# Mutational analysis of a nanobody directed at ribosomal protein L23a

Target, ribosomal protein L23a (Boreoeutheria; possibly a single domain): MKKIEDNNTLVFIVEVKANKHQIKQAVKKLYDIDVAKVNTLIRPDGEKKAYVRLTPDYDALDVANKIGII

Starting nanobody (VHH): QVQLVESGGGLVQTGGSLRLSCAASGRTFSLHLMGWFRQAPGKEREFVSSILLSIGRTFYANSVKGRFTISRDNAKNTVYLQMNSLKAEDTAVYYCAATNLLIAPEDLEETGTYWGQGTQVTVSS

Backbone model:
Amino acid sequence: MKKIEDNNTLVFIVEVKANKHQIKQAVKKLYDIDVAKVNTLIRPDGEKKAYVRLTPDYDALDVANKIGII
Amino acid sequence: QVQLVESGGGLVQTGGSLRLSCAASGRTFSLHLMGWFRQAPGKEREFVSSILLSIGRTFYANSVKGRFTISRDNAKNTVYLQMNSLKAEDTAVYYCAATNLLIAPEDLEETGTYWGQGTQVTVSS
Repeated sequence: MKKIEDNNTLVFIVEVKANKHQIKQAVKKLYDIDVAKVNTLIRPDGEKKAYVRLTPDYDALDVANKIGII
Repeated sequence: QVQLVESGGGLVQTGGSLRLSCAASGRTFSLHLMGWFRQAPGKEREFVSSILLSIGRTFYANSVKGRFTISRDNAKNTVYLQMNSLKAEDTAVYYCAATNLLIAPEDLEETGTYWGQGTQVTVSS
């Protein structure tokens, strides 16, 4: 599964009921990184994915390595 | 599916120590966060501790900081809770929980979270 997308963005699987605020808070609490924007979609198989764009002071590839998701 | 099996509960005197284990089996490669909750009789289940499996970052409820230590052995798909300086207030059924979802470390929510059967910890005065 692809964990990094264009535009400084990390990809996570989240609860279907999770709203964008809860997703931002989870990322901050787990990884202590700042989030610029969250977009979500629900796939046909029922999974909800969160596309978490980081603020410009973070690099998504560097963060992904640091937090062990690649 | 993931199965979680807790062990290590028992009876211990105030001031004593106990080590809980939670072994995960099944589709464990996707697990991201594991942790412990506890429920005393007549009380709501409460967060105790959790650990990020990828990097080993740990989280604790204020009531257990300095006394409990969560750790992991990724090769065995097992997390441990070392409980020191036990108090009567720590008496509860301790549940292991695990998830593949991104959630706050204290919010191992019902949907998408796997739970063990629980292990009793009793601290006698």

The site comprised a helical, largely hydrophobic surface around target A26, V27, L30 and Y31, with a positive charge at K29. It extended to F12 and I13 on a strand, V14 and E15 on the following loop, and I67 and G68 near the C-terminus. The nanobody engaged it mainly through two complementarity-determining loops, CDR2 and CDR3.

All structures were modelled, so every binding effect is a prediction rather than a measurement. Each mutant was compared with the parent sequence, meaning the best design up to that point, and only improvements were carried forward. All mutations were in the nanobody, and numbering runs sequentially along each chain, without an antibody scheme.

## A104L

A104L, in CDR3, ranked about level with the starting sequence and was not retained. Alanine had only grazed target A26 and K29, whereas leucine rested against both and reached Q25. However, the salt bridge between nanobody E106 and target K29 disappeared, perhaps cancelling the gain.

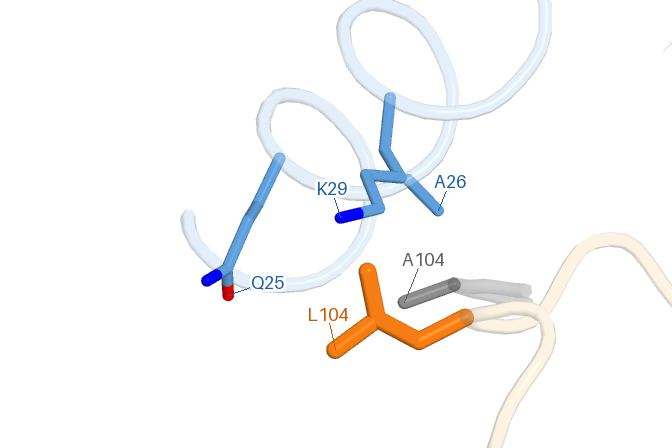
A104L beside target Q25, A26 and K29, with the old side chain in gray, the new in orange and target residues in blue. Only one of the repeated predictions is pictured each time, with dashes for its possible hydrogen bonds; the discussion ignores those that don't recur across predictions.

## L33F

The CDR1 mutant L33F ranked far worse. Leucine had lain just within reach of target L30, and with phenylalanine the complex could not be modelled reliably. The rigid ring may have been too large for the space.

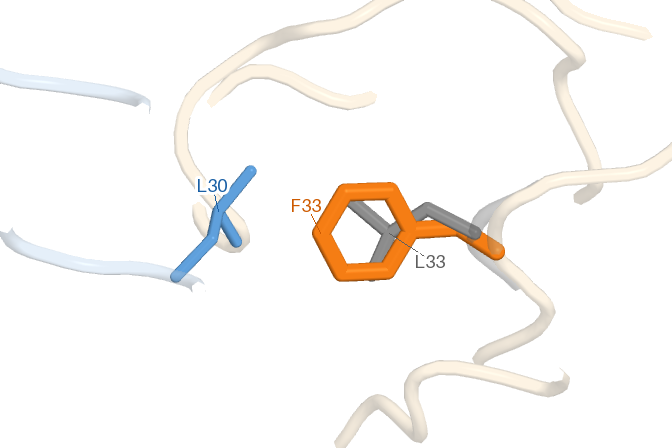
L33F shown with target L30.

## R57L

Predicted binding was much weaker with R57L in CDR2. Arginine had donated a hydrogen bond to the backbone of target L30, which a leucine side chain cannot do. That loss was a plausible cause, although the mutant gave no dependable binding geometry.

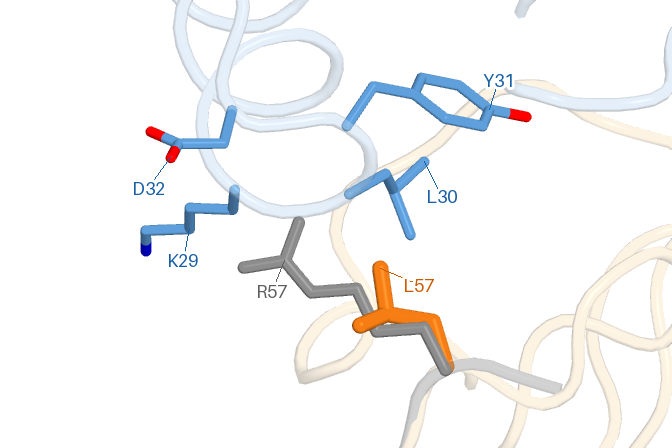
R57L, overlaid on the parent's pose, with target K29, L30, Y31 and D32.

## E106M

E106M, in CDR3, underperformed in silico. Glutamate had formed a salt bridge with target K29, and methionine offered similar length without the charge. The mutant's placement was uncertain, but the result suggested that the charge pairing was useful.

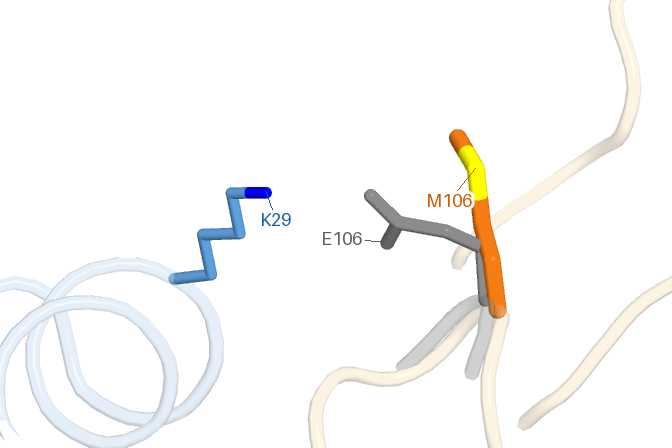
E106M shown with target K29.

## P105L

The modelled interface deteriorated sharply with P105L. This CDR3 proline had sat against target K29 and L30, and no convincing complex emerged with leucine. Because proline restricts the backbone, it may have shaped the loop as well as fitting the helix.

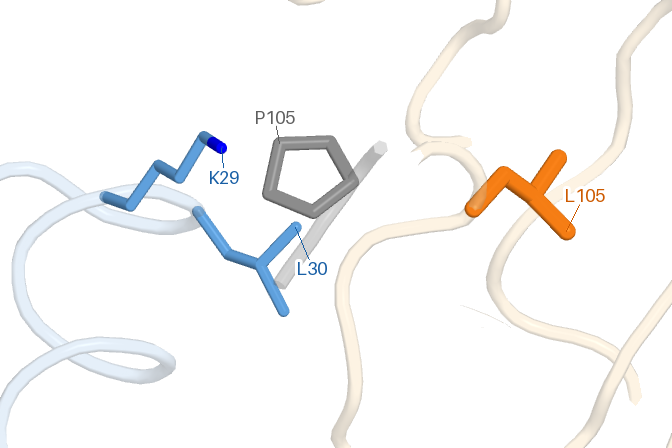
P105L with target K29 and L30.

## L101V

L101V left the ranking essentially unchanged and was not adopted. The CDR3 leucine had covered target I13, V14 and E15, and the shorter valine kept I13 and V14. A salt bridge also appeared between nanobody E110 and target K17. A smaller branched hydrophobic residue thus seemed adequate, possibly helped by that bridge.

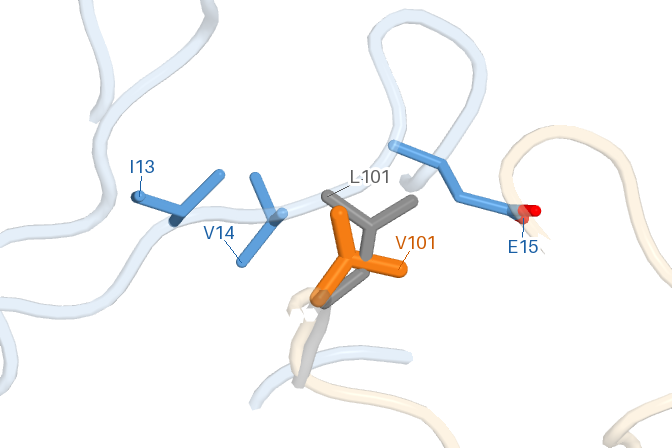
L101V beside target I13, V14 and E15.

## E110T

The CDR3 mutant E110T outperformed the parent sequence in silico. Glutamate had made no persistent contact, whereas threonine formed a hydrogen bond to target E15. A neutral hydroxyl donor probably suited this acidic neighbour better than another carboxylate did. The mutation became part of the parent sequence.

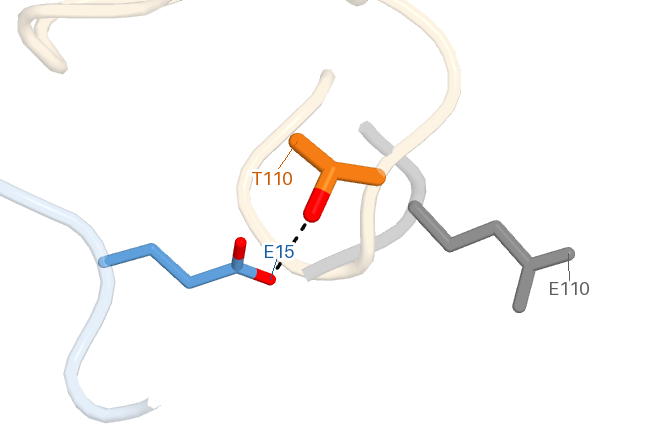
E110T shown with target E15.

## L33V

On the new parent sequence, L33V ranked far worse. Valine lost leucine's marginal contact with target L30, while nanobody I55 gained contact with target Y31. These small shifts did not explain so large a penalty. Together with L33F, the result hinted that leucine's particular shape supported the binding loops.

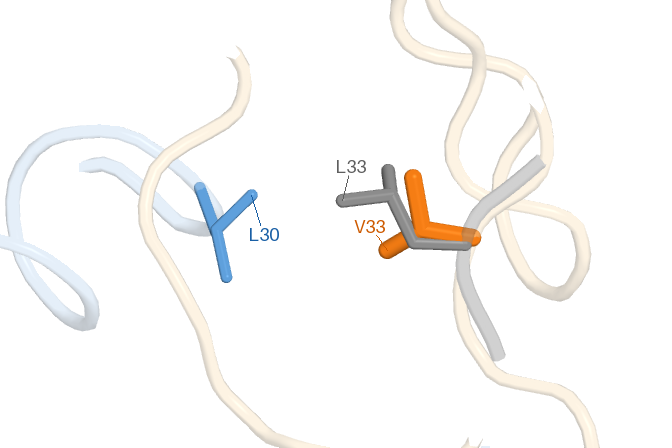
L33V shown with target L30.

## L101G

L101G greatly weakened predicted binding. Where leucine had spanned target I13, V14 and E15, glycine merely brushed I13, and neighbouring nanobody L102 lost its contact with target A26. Removing the side chain probably both reduced the buried surface and loosened CDR3.

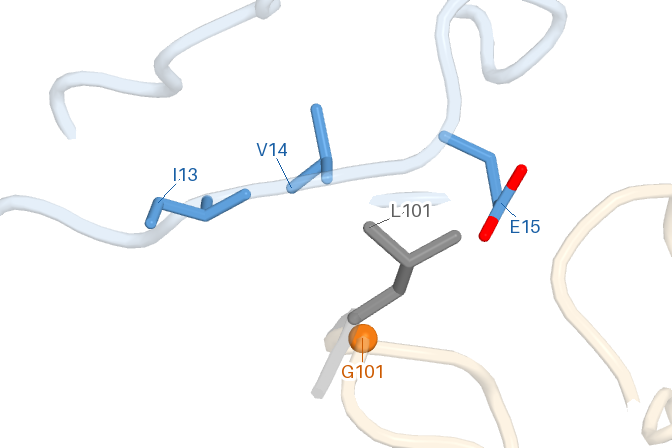
L101G with target I13, V14 and E15.

## L102P

L102P underperformed severely in silico. This CDR3 leucine had nestled among target F12, V14, A26, V27 and L30, with a backbone-to-backbone hydrogen bond to I13. The mutant could not be placed with confidence. Proline is shorter and lacks an amide hydrogen, so it may have compromised both the pocket filling and the backbone pairing.

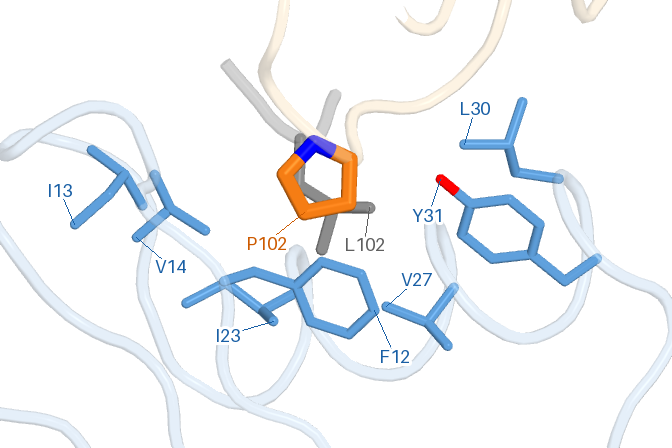
L102P amid target F12, I13, V14, I23, V27, L30 and Y31.

## H32L

With H32L in CDR1, predicted binding was stronger. Histidine and leucine alike only skimmed target L30 and Y31, so the contacts did not account for the gain. A nonpolar residue may have been better suited to the rim of this hydrophobic patch. H32L joined E110T in the parent sequence.

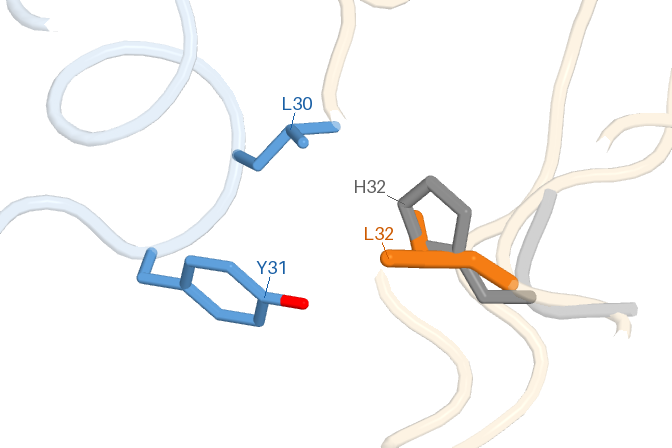
H32L beside target L30 and Y31.

## L101S

L101S ranked worse than this double mutant. Serine retained contact with target V14 but gave up I13 and E15. Its small polar side chain presumably covered the surface less well than leucine or valine, though better than glycine.

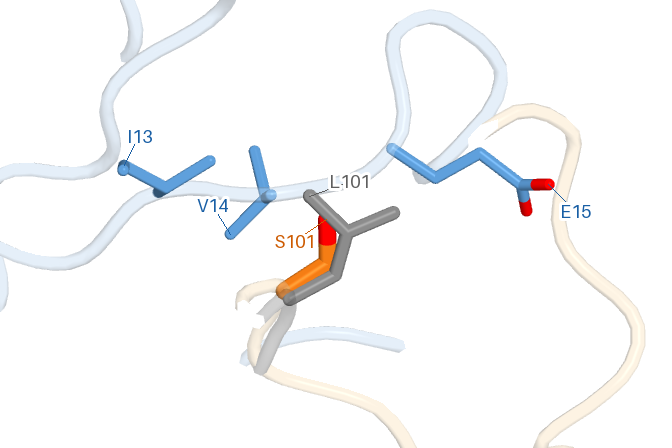
L101S with target I13, V14 and E15.

## L101D

The modelled interface deteriorated markedly with L101D. Of leucine's partners, aspartate kept only target E15, bringing like charges together. Nanobody L102 lost its backbone bond to target I13 and its contact with A26, and nanobody S54 no longer rested on target G68. Nanobody R57 gained a hydrogen bond to the target K29 backbone and contact with D32, evidently too little to compensate. Repulsion may have displaced CDR3.

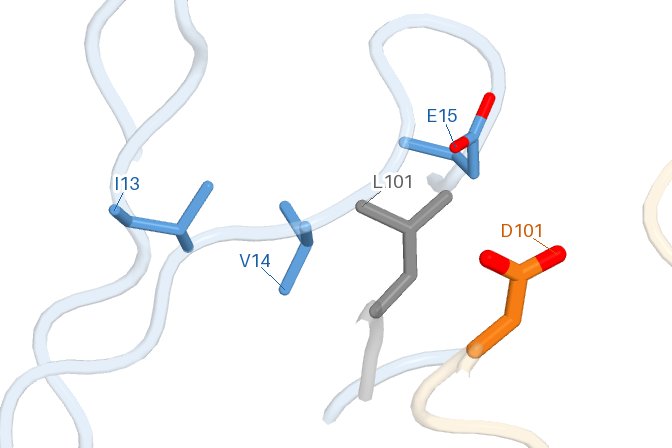
L101D beside target I13, V14 and E15.

## P105W

P105W ranked far below the parent sequence. Tryptophan preserved proline's contact with target K29 but not with L30, and the hydrogen bond from nanobody T110 to target E15 was lost. As with P105L, a larger residue seemed unable to reproduce the compact fit and loop geometry of proline.

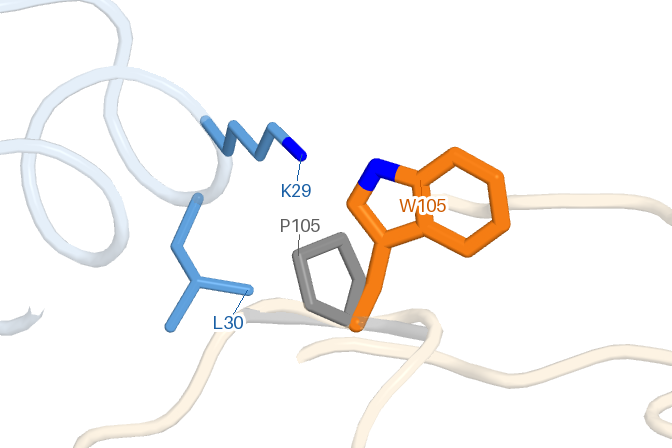
P105W with target K29 and L30.

## F59D

Predicted binding was far weaker for the CDR2 mutant F59D. Phenylalanine had lain against target L30, whereas aspartate formed a salt bridge with target K29. The new ion pair apparently could not repay the loss of hydrophobic contact, perhaps because charged groups must shed bound water to pair.

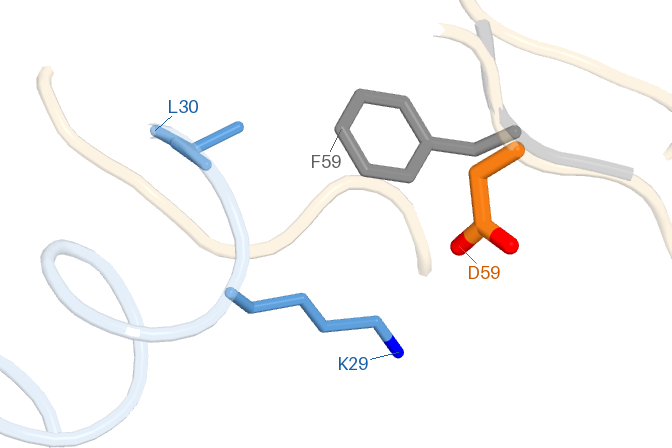
F59D beside target K29 and L30.

## T110E

T110E, a return to the starting residue, underperformed in silico. Glutamate still touched target E15, but threonine's hydrogen bond gave way to a close approach of negative charges. This supported the earlier reading of E110T, now with H32L present.

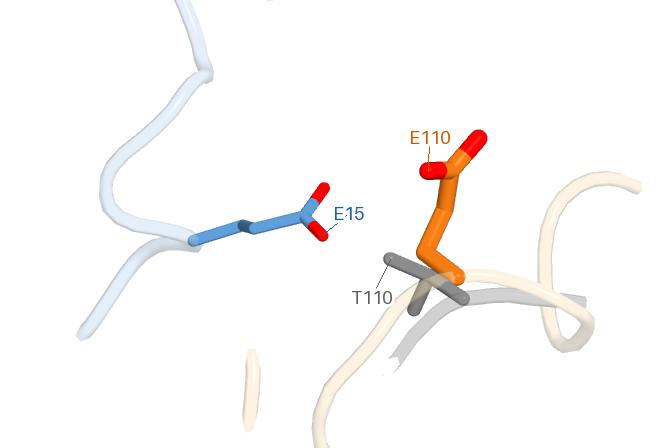
T110E shown with target E15.

## L102F

The L102F mutant ranked much worse. Leucine had occupied the pocket between the target's F12–V14 segment and its helix, and phenylalanine yielded no trustworthy bound arrangement. Hydrophobicity alone therefore seemed insufficient, as the ring was probably too bulky or too flat for the pocket.

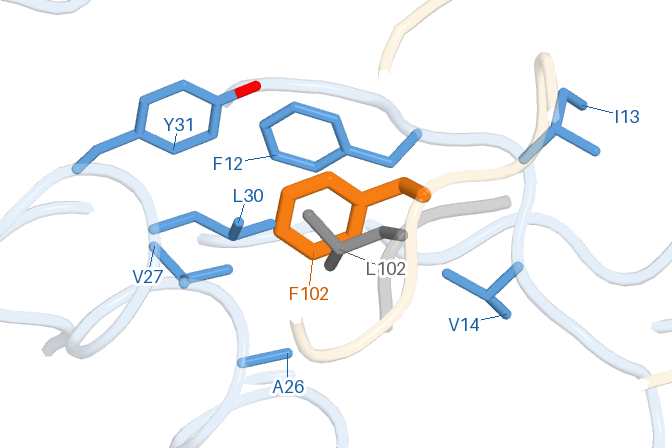
L102F amid target F12, I13, V14, A26, V27, L30 and Y31.

## T111S

T111S, in CDR3, made no appreciable difference to predicted binding and was not kept. Both residues made only glancing contact with target E15, suggesting that threonine's extra methyl group contributed little.

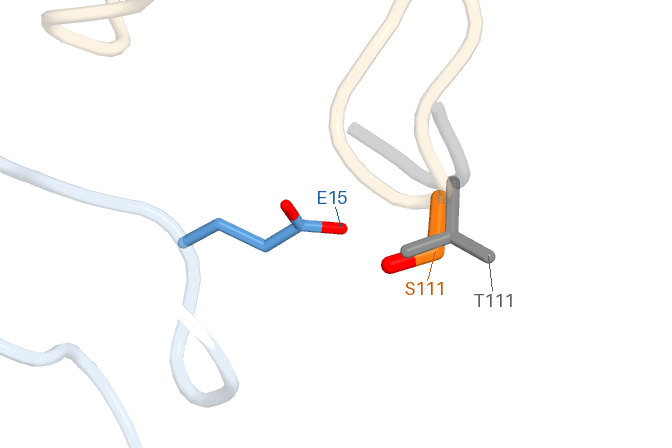
T111S shown with target E15.

## L52Y

L52Y underperformed by a wide margin in silico. The CDR2 leucine had pressed against target L30 and Y31, and with tyrosine the binding mode was unresolved. The longer, hydroxyl-tipped aromatic side chain may have crowded this contact.

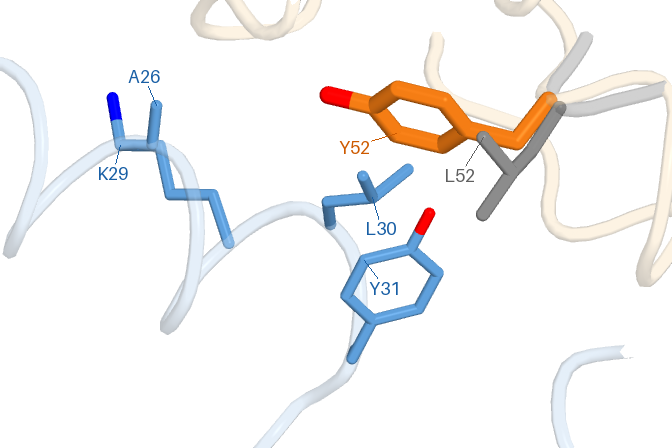
L52Y with target A26, K29, L30 and Y31.

## H32L and E110T combined

The best design carried H32L and E110T. It ranked far better than the starting nanobody, although its interface was predicted with only moderate confidence.

Final sequence: QVQLVESGGGLVQTGGSLRLSCAASGRTFSLLLMGWFRQAPGKEREFVSSILLSIGRTFYANSVKGRFTISRDNAKNTVYLQMNSLKAEDTAVYYCAATNLLIAPEDLETTGTYWGQGTQVTVSS

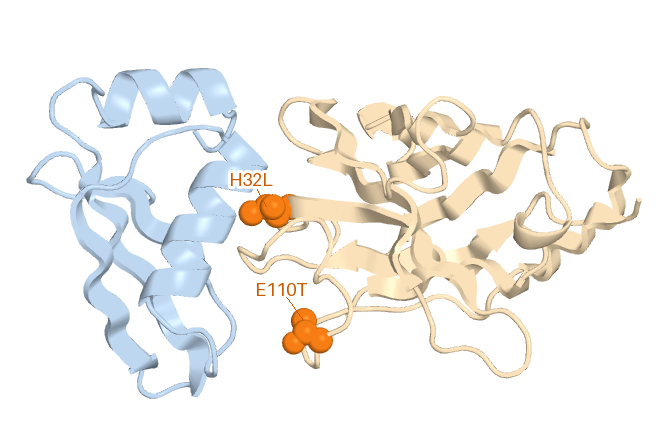
The final complex, with the target in pale blue, the nanobody in pale orange and the side chains introduced by H32L and E110T as orange spheres.

## What the target asked of a binder

The predictions favored a closely fitted hydrophobic surround for target L30, supplied by nanobody L33, L52, F59, L102 and P105. Leucine was preferred over every alternative tried at positions 33, 52 and 102, as was proline at 105. Nanobody L102 appeared central, filling the pocket while pairing with the target strand. Position 101 called for a branched hydrophobic residue, either leucine or valine, and leucine was preferred to histidine at 32.

Around this core, the models favored nanobody R57 bonding to the target L30 backbone, an acidic residue at 106 opposite target K29, and a neutral hydrogen-bond donor at 110 beside target E15. Nanobody S54 and I55 engaged the target around I67 but were not varied, while positions 104 and 111 tolerated the substitutions tried.

The predictions disfavored aromatic bulk at nanobody positions 33, 52, 102 and 105, valine at 33, proline at 102, and glycine or serine at 101. They also argued against acidic residues near target E15, and against trading the hydrophobic contact of nanobody F59 for a salt bridge.